The surface that this antibody Fv covers is a short helix, together with the loops and strands around it, on a lipoprotein SmpA/OmlA domain-containing protein from Bacteroidota. All structures and binding outcomes here are computed predictions, not experimental measurements.

Target sequence: MPCSNRKNILRHLRSLPVVFQLSIVLFSLISCNRKINFEKNKWDETTDPVFPSVYRPQMLEDLTTNHKLIGLSYKELVNFLGSPDYKELNSIVYNIVVDYGSDIDPVYYKKMEFSYSKDSVITSFRIMEWKK

Starting antibody: VH: QVQLVQSGAEVKKPGSSVKVSCKASGGTFSNYAVSWVRQAPGQGLEYLGYIDDLGIEINYNEKFKGRVTITADKSTSTAYMELSSLRSEDTAVYYCAREDEDFDSSGGYFDVWGQGTMVTVSS VL: DVVMTQSPLSLPVTLGQPASISCRSSQSLVDLNGDTSLNWFQQRPGQSPRRLIYKGSNRASGVPDRFSGSGSGTDFTLKISRVEAEDVGVYYCMQFLKTQSTFGQGTKLEIK

Antibody residues are marked HC (heavy chain) or LC (light chain) and numbered sequentially along each chain. At the start, CDR-H2 lies against target Tyr74, Lys75, Lys87, Tyr116 and Ser120, while CDR-L1 meets target Lys40, Leu72, Asn79 and Phe80. Each design adds a mutation to the template, meaning the best design so far.

Swapped into the template, LC N33S impairs predicted binding. In CDR-L1, LC Asn33 rests against target Lys40 and Phe80 and hydrogen-bonds to the backbone of Asn79 and Phe80. Serine may be too short to do the same, though this design yields no reliable pose to inspect.

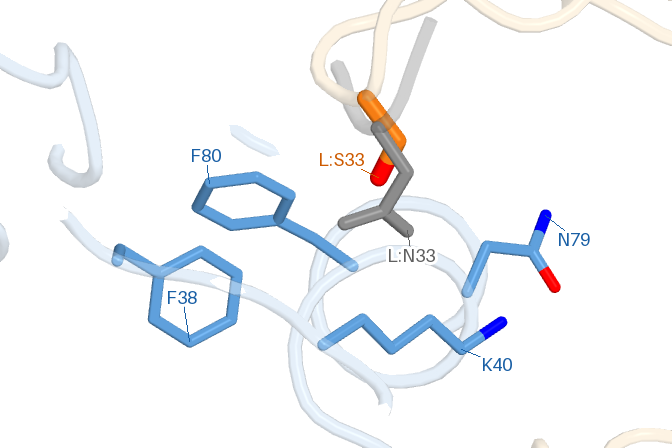
LC N33S, with the old side chain in gray, the new one in orange, and target Phe38, Lys40, Asn79 and Phe80 in blue. Only one of the repeated predictions is pictured each time, with dashes for its possible hydrogen bonds; a bond that most other predictions lack is treated as absent in the text.

Versus the template, LC N33F is predicted to bind worse. Again the complex cannot be modelled with confidence. Phenylalanine has ample reach, but its ring offers no hydrogen bonds, so the missing amide is a plausible cause.

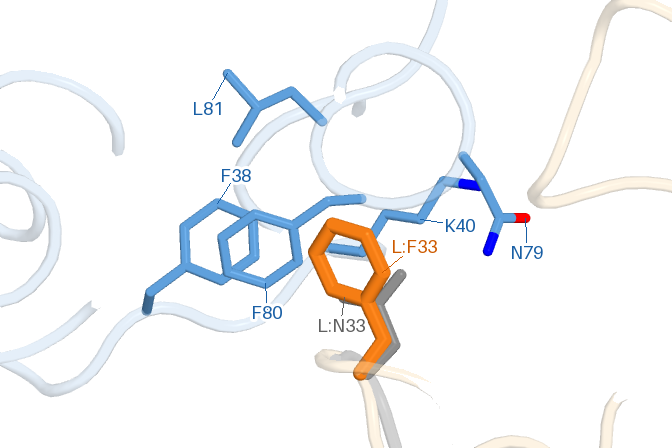
LC N33F, laid onto the template's pose, near target Lys40, Asn79 and Phe80.

The next mutation is HC Y109N, and the result is a tighter predicted binder than the template. In CDR-H3, HC Tyr109 only grazes target Asn79, and the asparagine has no lasting contact with the target, so the contacts do not explain the gain. This design becomes the template.

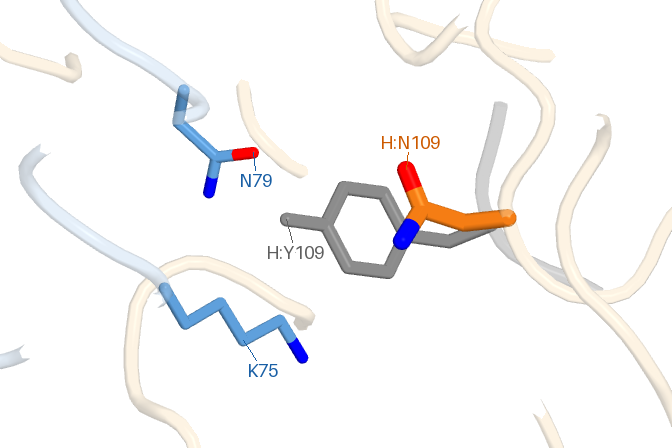
HC Y109N, with target Lys75 and Asn79.

With HC E101F, predicted binding improves relative to the template. The CDR-H3 glutamate hardly reaches target Ser83, whereas phenylalanine lies against target Lys75 and Val78, and its backbone hydrogen-bonds to Lys40. HC Phe103 also gains contact with target Asn41. Valine and the hydrocarbon stem of lysine offer a nonpolar surface, which probably suits a ring better than a carboxylate. The mutation is carried forward.

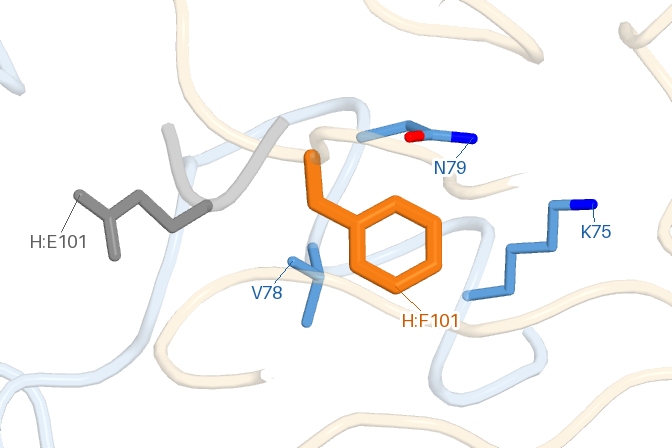
HC E101F, with the old binder laid onto the new pose beside target Lys75, Val78 and Asn79.

Introduced into this template, LC L32K severely impairs predicted binding. LC Leu32 of CDR-L1 sits on a hydrophobic patch made of target Leu72 and Phe80. The lysine design has no dependable pose, but burying a charge on that patch would likely be costly.

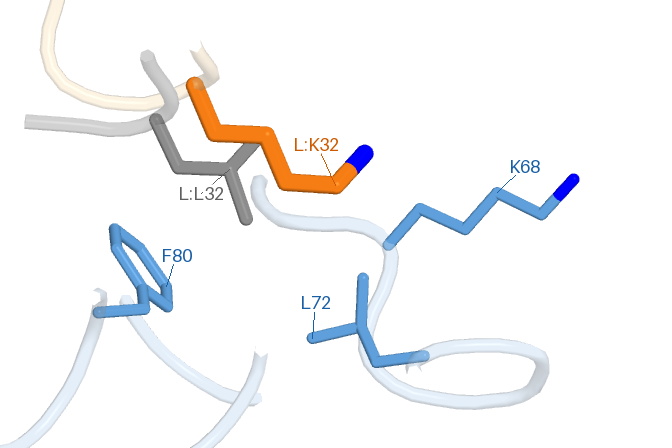
LC L32K, with target Lys68, Leu72 and Phe80.

Compared with the template, LC L32V is expected to bind far worse. Its placement on the target is also uncertain. Valine is nonpolar but shorter than leucine and branched nearer the backbone, which suggests that meeting target Leu72 and Phe80 takes shape as well as hydrophobicity.

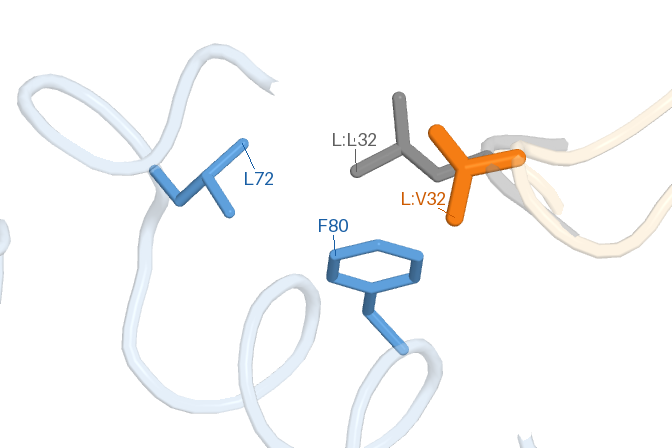
LC L32V, with target Leu72 and Phe80.

The mutation LC N33D gives a much looser predicted binder than the template. No trustworthy pose emerges. Aspartate has nearly the shape of asparagine but cannot donate a side-chain hydrogen bond, and its charge would probably sit poorly against the backbone carbonyls of target Asn79 and Phe80.

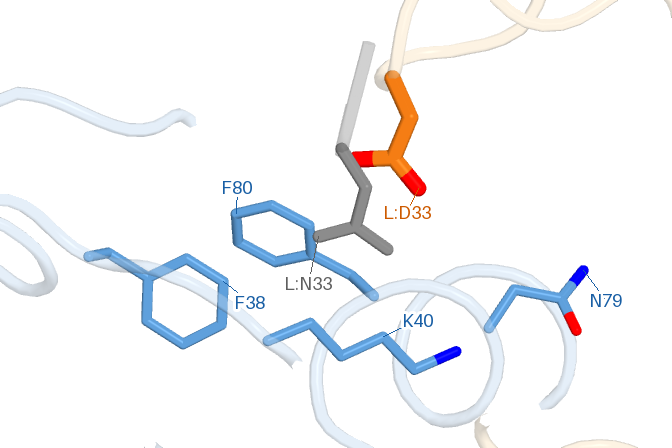
LC N33D, with target Phe38, Lys40, Asn79 and Phe80.

With LC L32W, modelled binding deteriorates relative to the template. Tryptophan keeps contact with target Phe80 but trades Leu72 for Phe38 and Lys40. Some contacts appear elsewhere, including a salt bridge from HC Asp102 to target Lys40, while LC Asn33 and HC Phe103 stop packing against that lysine. The large ring may disturb its neighbors more than its new contacts repay.

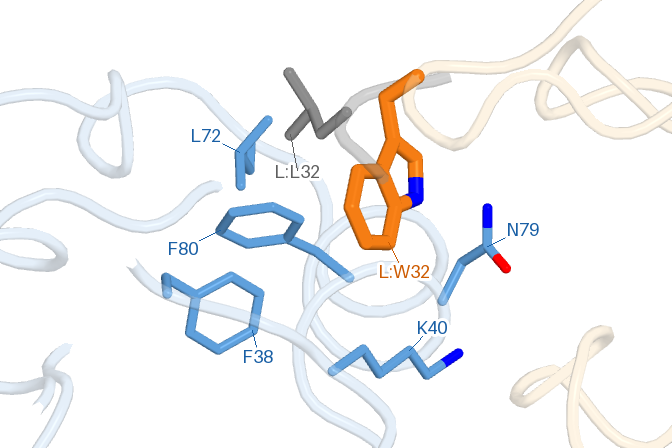
LC L32W, with target Phe38, Lys40, Leu72 and Phe80.

Placed in the template, HC F103Y boosts predicted binding. This CDR-H3 ring leaves target Lys40 and Asn41 for Asn79. HC Phe101 now touches target Tyr74 and forms a backbone-to-backbone hydrogen bond with Asn79, and HC Glu57 bonds to the backbone of target Tyr74. The benefit may come from a better seated loop, since the added hydroxyl shows no bond to the target. This design is the new template.

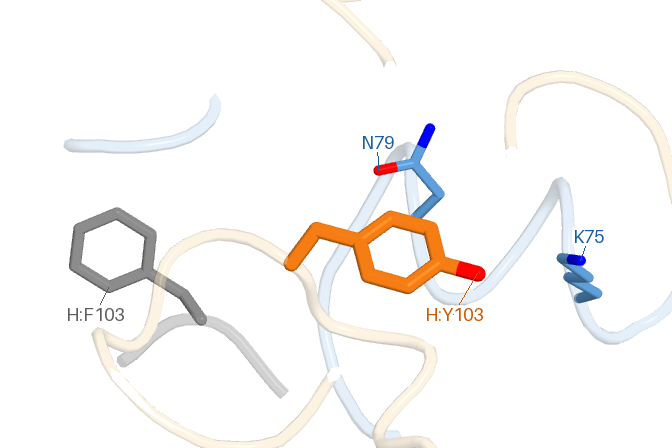
HC F103Y, with the old binder laid onto the new pose beside target Lys75 and Asn79.

Versus the template, HC D102S is predicted to bind worse. In CDR-H3, HC Asp102 forms a salt bridge with target Lys40 and touches Gly82, while serine merely brushes Ser83. The contacts just gained by HC Phe101 and HC Glu57 disappear too. The aspartate lies near the like-charged target Asp44, but its salt bridge apparently outweighs that repulsion.

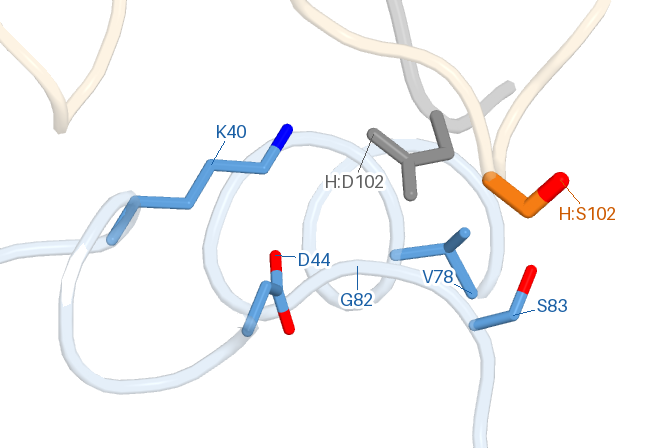
HC D102S, with target Lys40, Asp44, Gly82 and Ser83.

The next design carries LC N33I and is a looser predicted binder than the template. Isoleucine preserves the packing against target Lys40 and Phe80 but loses the hydrogen bonds to the target backbone. Together with serine, phenylalanine and aspartate, it points to the asparagine amide as what matters here.

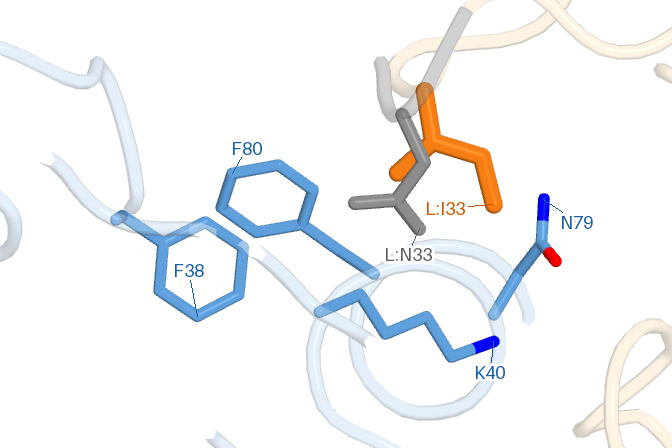
LC N33I, with target Phe38, Lys40, Asn79 and Phe80.

With HC I56P, computed binding deteriorates sharply relative to the template. In CDR-H2, proline still touches target Tyr74 and Tyr116, but loses isoleucine's contact with Lys87 and its backbone hydrogen bond to Ser120. HC Gly55 gains hydrogen bonds while HC Glu57 loses those to target Tyr74 and Lys75. Proline lacks a backbone NH and restricts the chain, so it probably reshapes the loop.

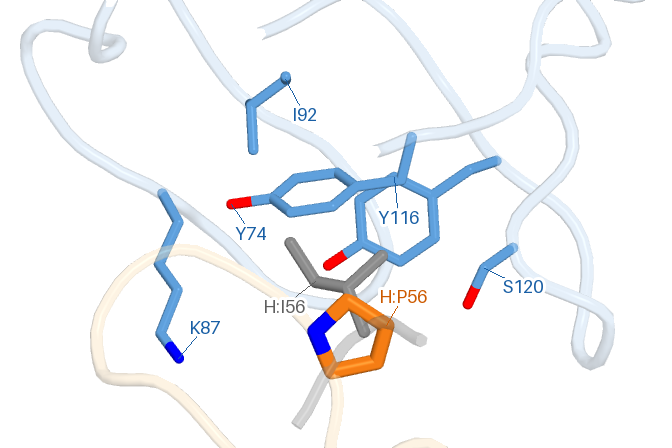
HC I56P, with target Tyr74, Lys87, Tyr116 and Ser120.

Swapped into the template, HC I56S strengthens predicted binding. Serine packs only against target Lys87, and its backbone bonds to Tyr116 instead of Ser120. HC Asp52 gains a hydrogen bond to target Tyr74 and a salt bridge with Lys87. HC Glu57 exchanges its bonds to the target backbone for one to Ser120, and HC Tyr50 leaves target Lys75. A small residue that keeps its backbone NH may let this polar network form. The template takes on this mutation.

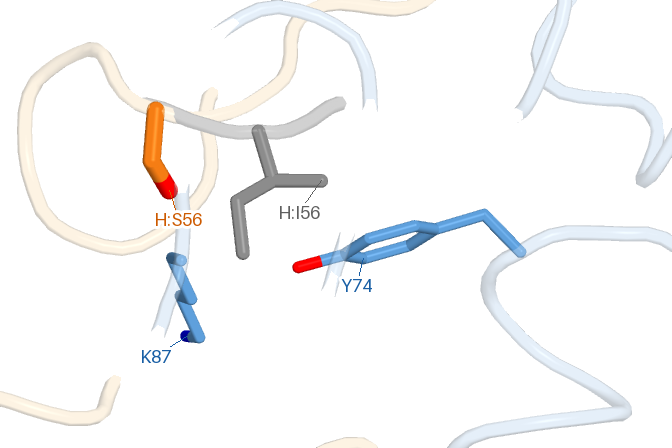
HC I56S, with the old binder laid onto the new pose beside target Tyr74 and Lys87.

Against the template, HC N59T is expected to bind far worse. HC Asn59 of CDR-H2 rests on target Ser120 and hydrogen-bonds both to it and to the backbone of Asp119. Threonine keeps only the Ser120 bond, perhaps for lack of reach. LC Lys98 also loses its backbone hydrogen bond to target Lys75.

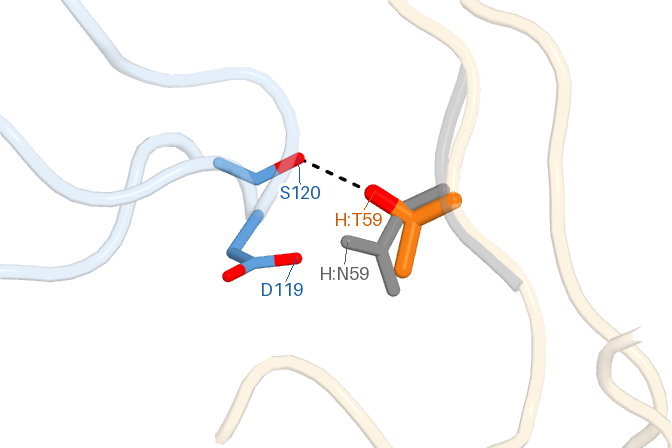
HC N59T, with target Asp119 and Ser120.

The mutation HC G55F yields a much weaker predicted binder than the template. This CDR-H2 glycine has no stable target contact, whereas phenylalanine meets target Pro84, Tyr86 and Lys87 and bonds to that lysine through its backbone. However, the salt bridge from HC Asp52 to target Lys87 is lost, as are the backbone bonds of HC Ser56 and LC Lys98. The added bulk seems to displace interactions worth more than its own.

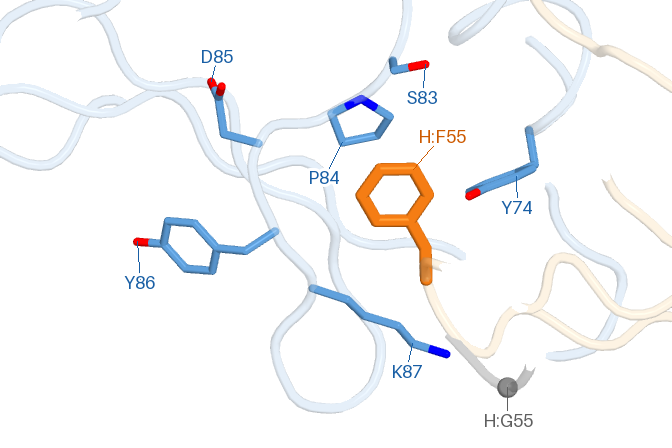
HC G55F, with the old binder laid onto the new pose beside target Pro84, Tyr86 and Lys87.

With LC F96Y, predicted binding stays about the same as the template's. Either ring at this CDR-L3 position only skims target Lys75, and a new contact between HC Asp104 and target Lys40 brings no clear benefit. The mutation is not kept.

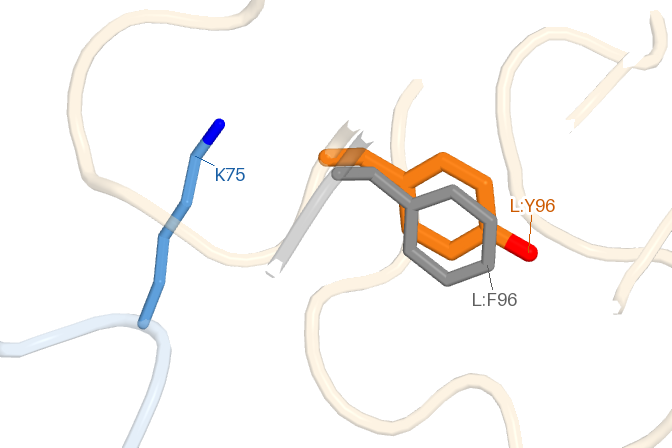
LC F96Y, with target Lys75.

The best design overall is HC I56S+E101F+F103Y+Y109N, with the light chain unchanged. It is predicted to bind far better than the start, and its interface is modelled with confidence.

Final antibody: VH: QVQLVQSGAEVKKPGSSVKVSCKASGGTFSNYAVSWVRQAPGQGLEYLGYIDDLGSEINYNEKFKGRVTITADKSTSTAYMELSSLRSEDTAVYYCAREDFDYDSSGGNFDVWGQGTMVTVSS VL: DVVMTQSPLSLPVTLGQPASISCRSSQSLVDLNGDTSLNWFQQRPGQSPRRLIYKGSNRASGVPDRFSGSGSGTDFTLKISRVEAEDVGVYYCMQFLKTQSTFGQGTKLEIK

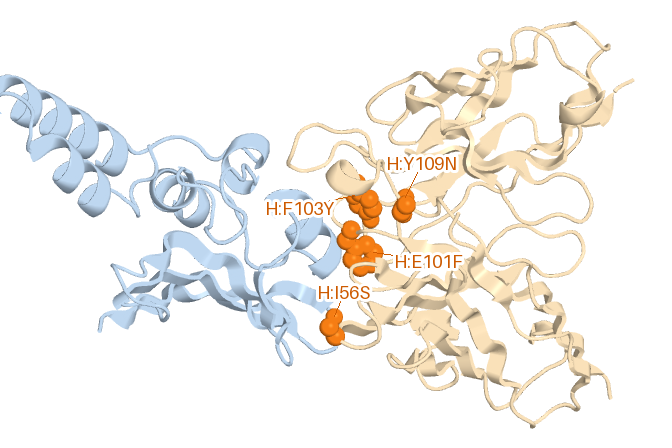
The final complex, with the target in pale blue, the binder in pale orange and the side chains of HC I56S+E101F+F103Y+Y109N as orange spheres.

Against this target, the predictions favor closely fitted side chains in CDR-L1: leucine at LC 32 for target Leu72 and Phe80, and asparagine at LC 33 for the backbone around target Asn79. In CDR-H3 they favor phenylalanine at HC 101 over target Tyr74, Lys75 and Val78, aspartate at HC 102 for Lys40, and tyrosine at HC 103 beside Asn79. Asparagine is preferred to tyrosine at HC 109, for no evident reason. In CDR-H2, the small HC Gly55 and HC Ser56 appear to let HC Asp52 pair with target Lys87, while HC Asn59 holds target Asp119 and Ser120.

The predictions disfavor a charge or a change of size at LC 32, loss of the amide at LC 33 or HC 59, loss of the acid at HC 102, proline at HC 56, and a bulky ring at HC 55, even though that ring adds contacts of its own.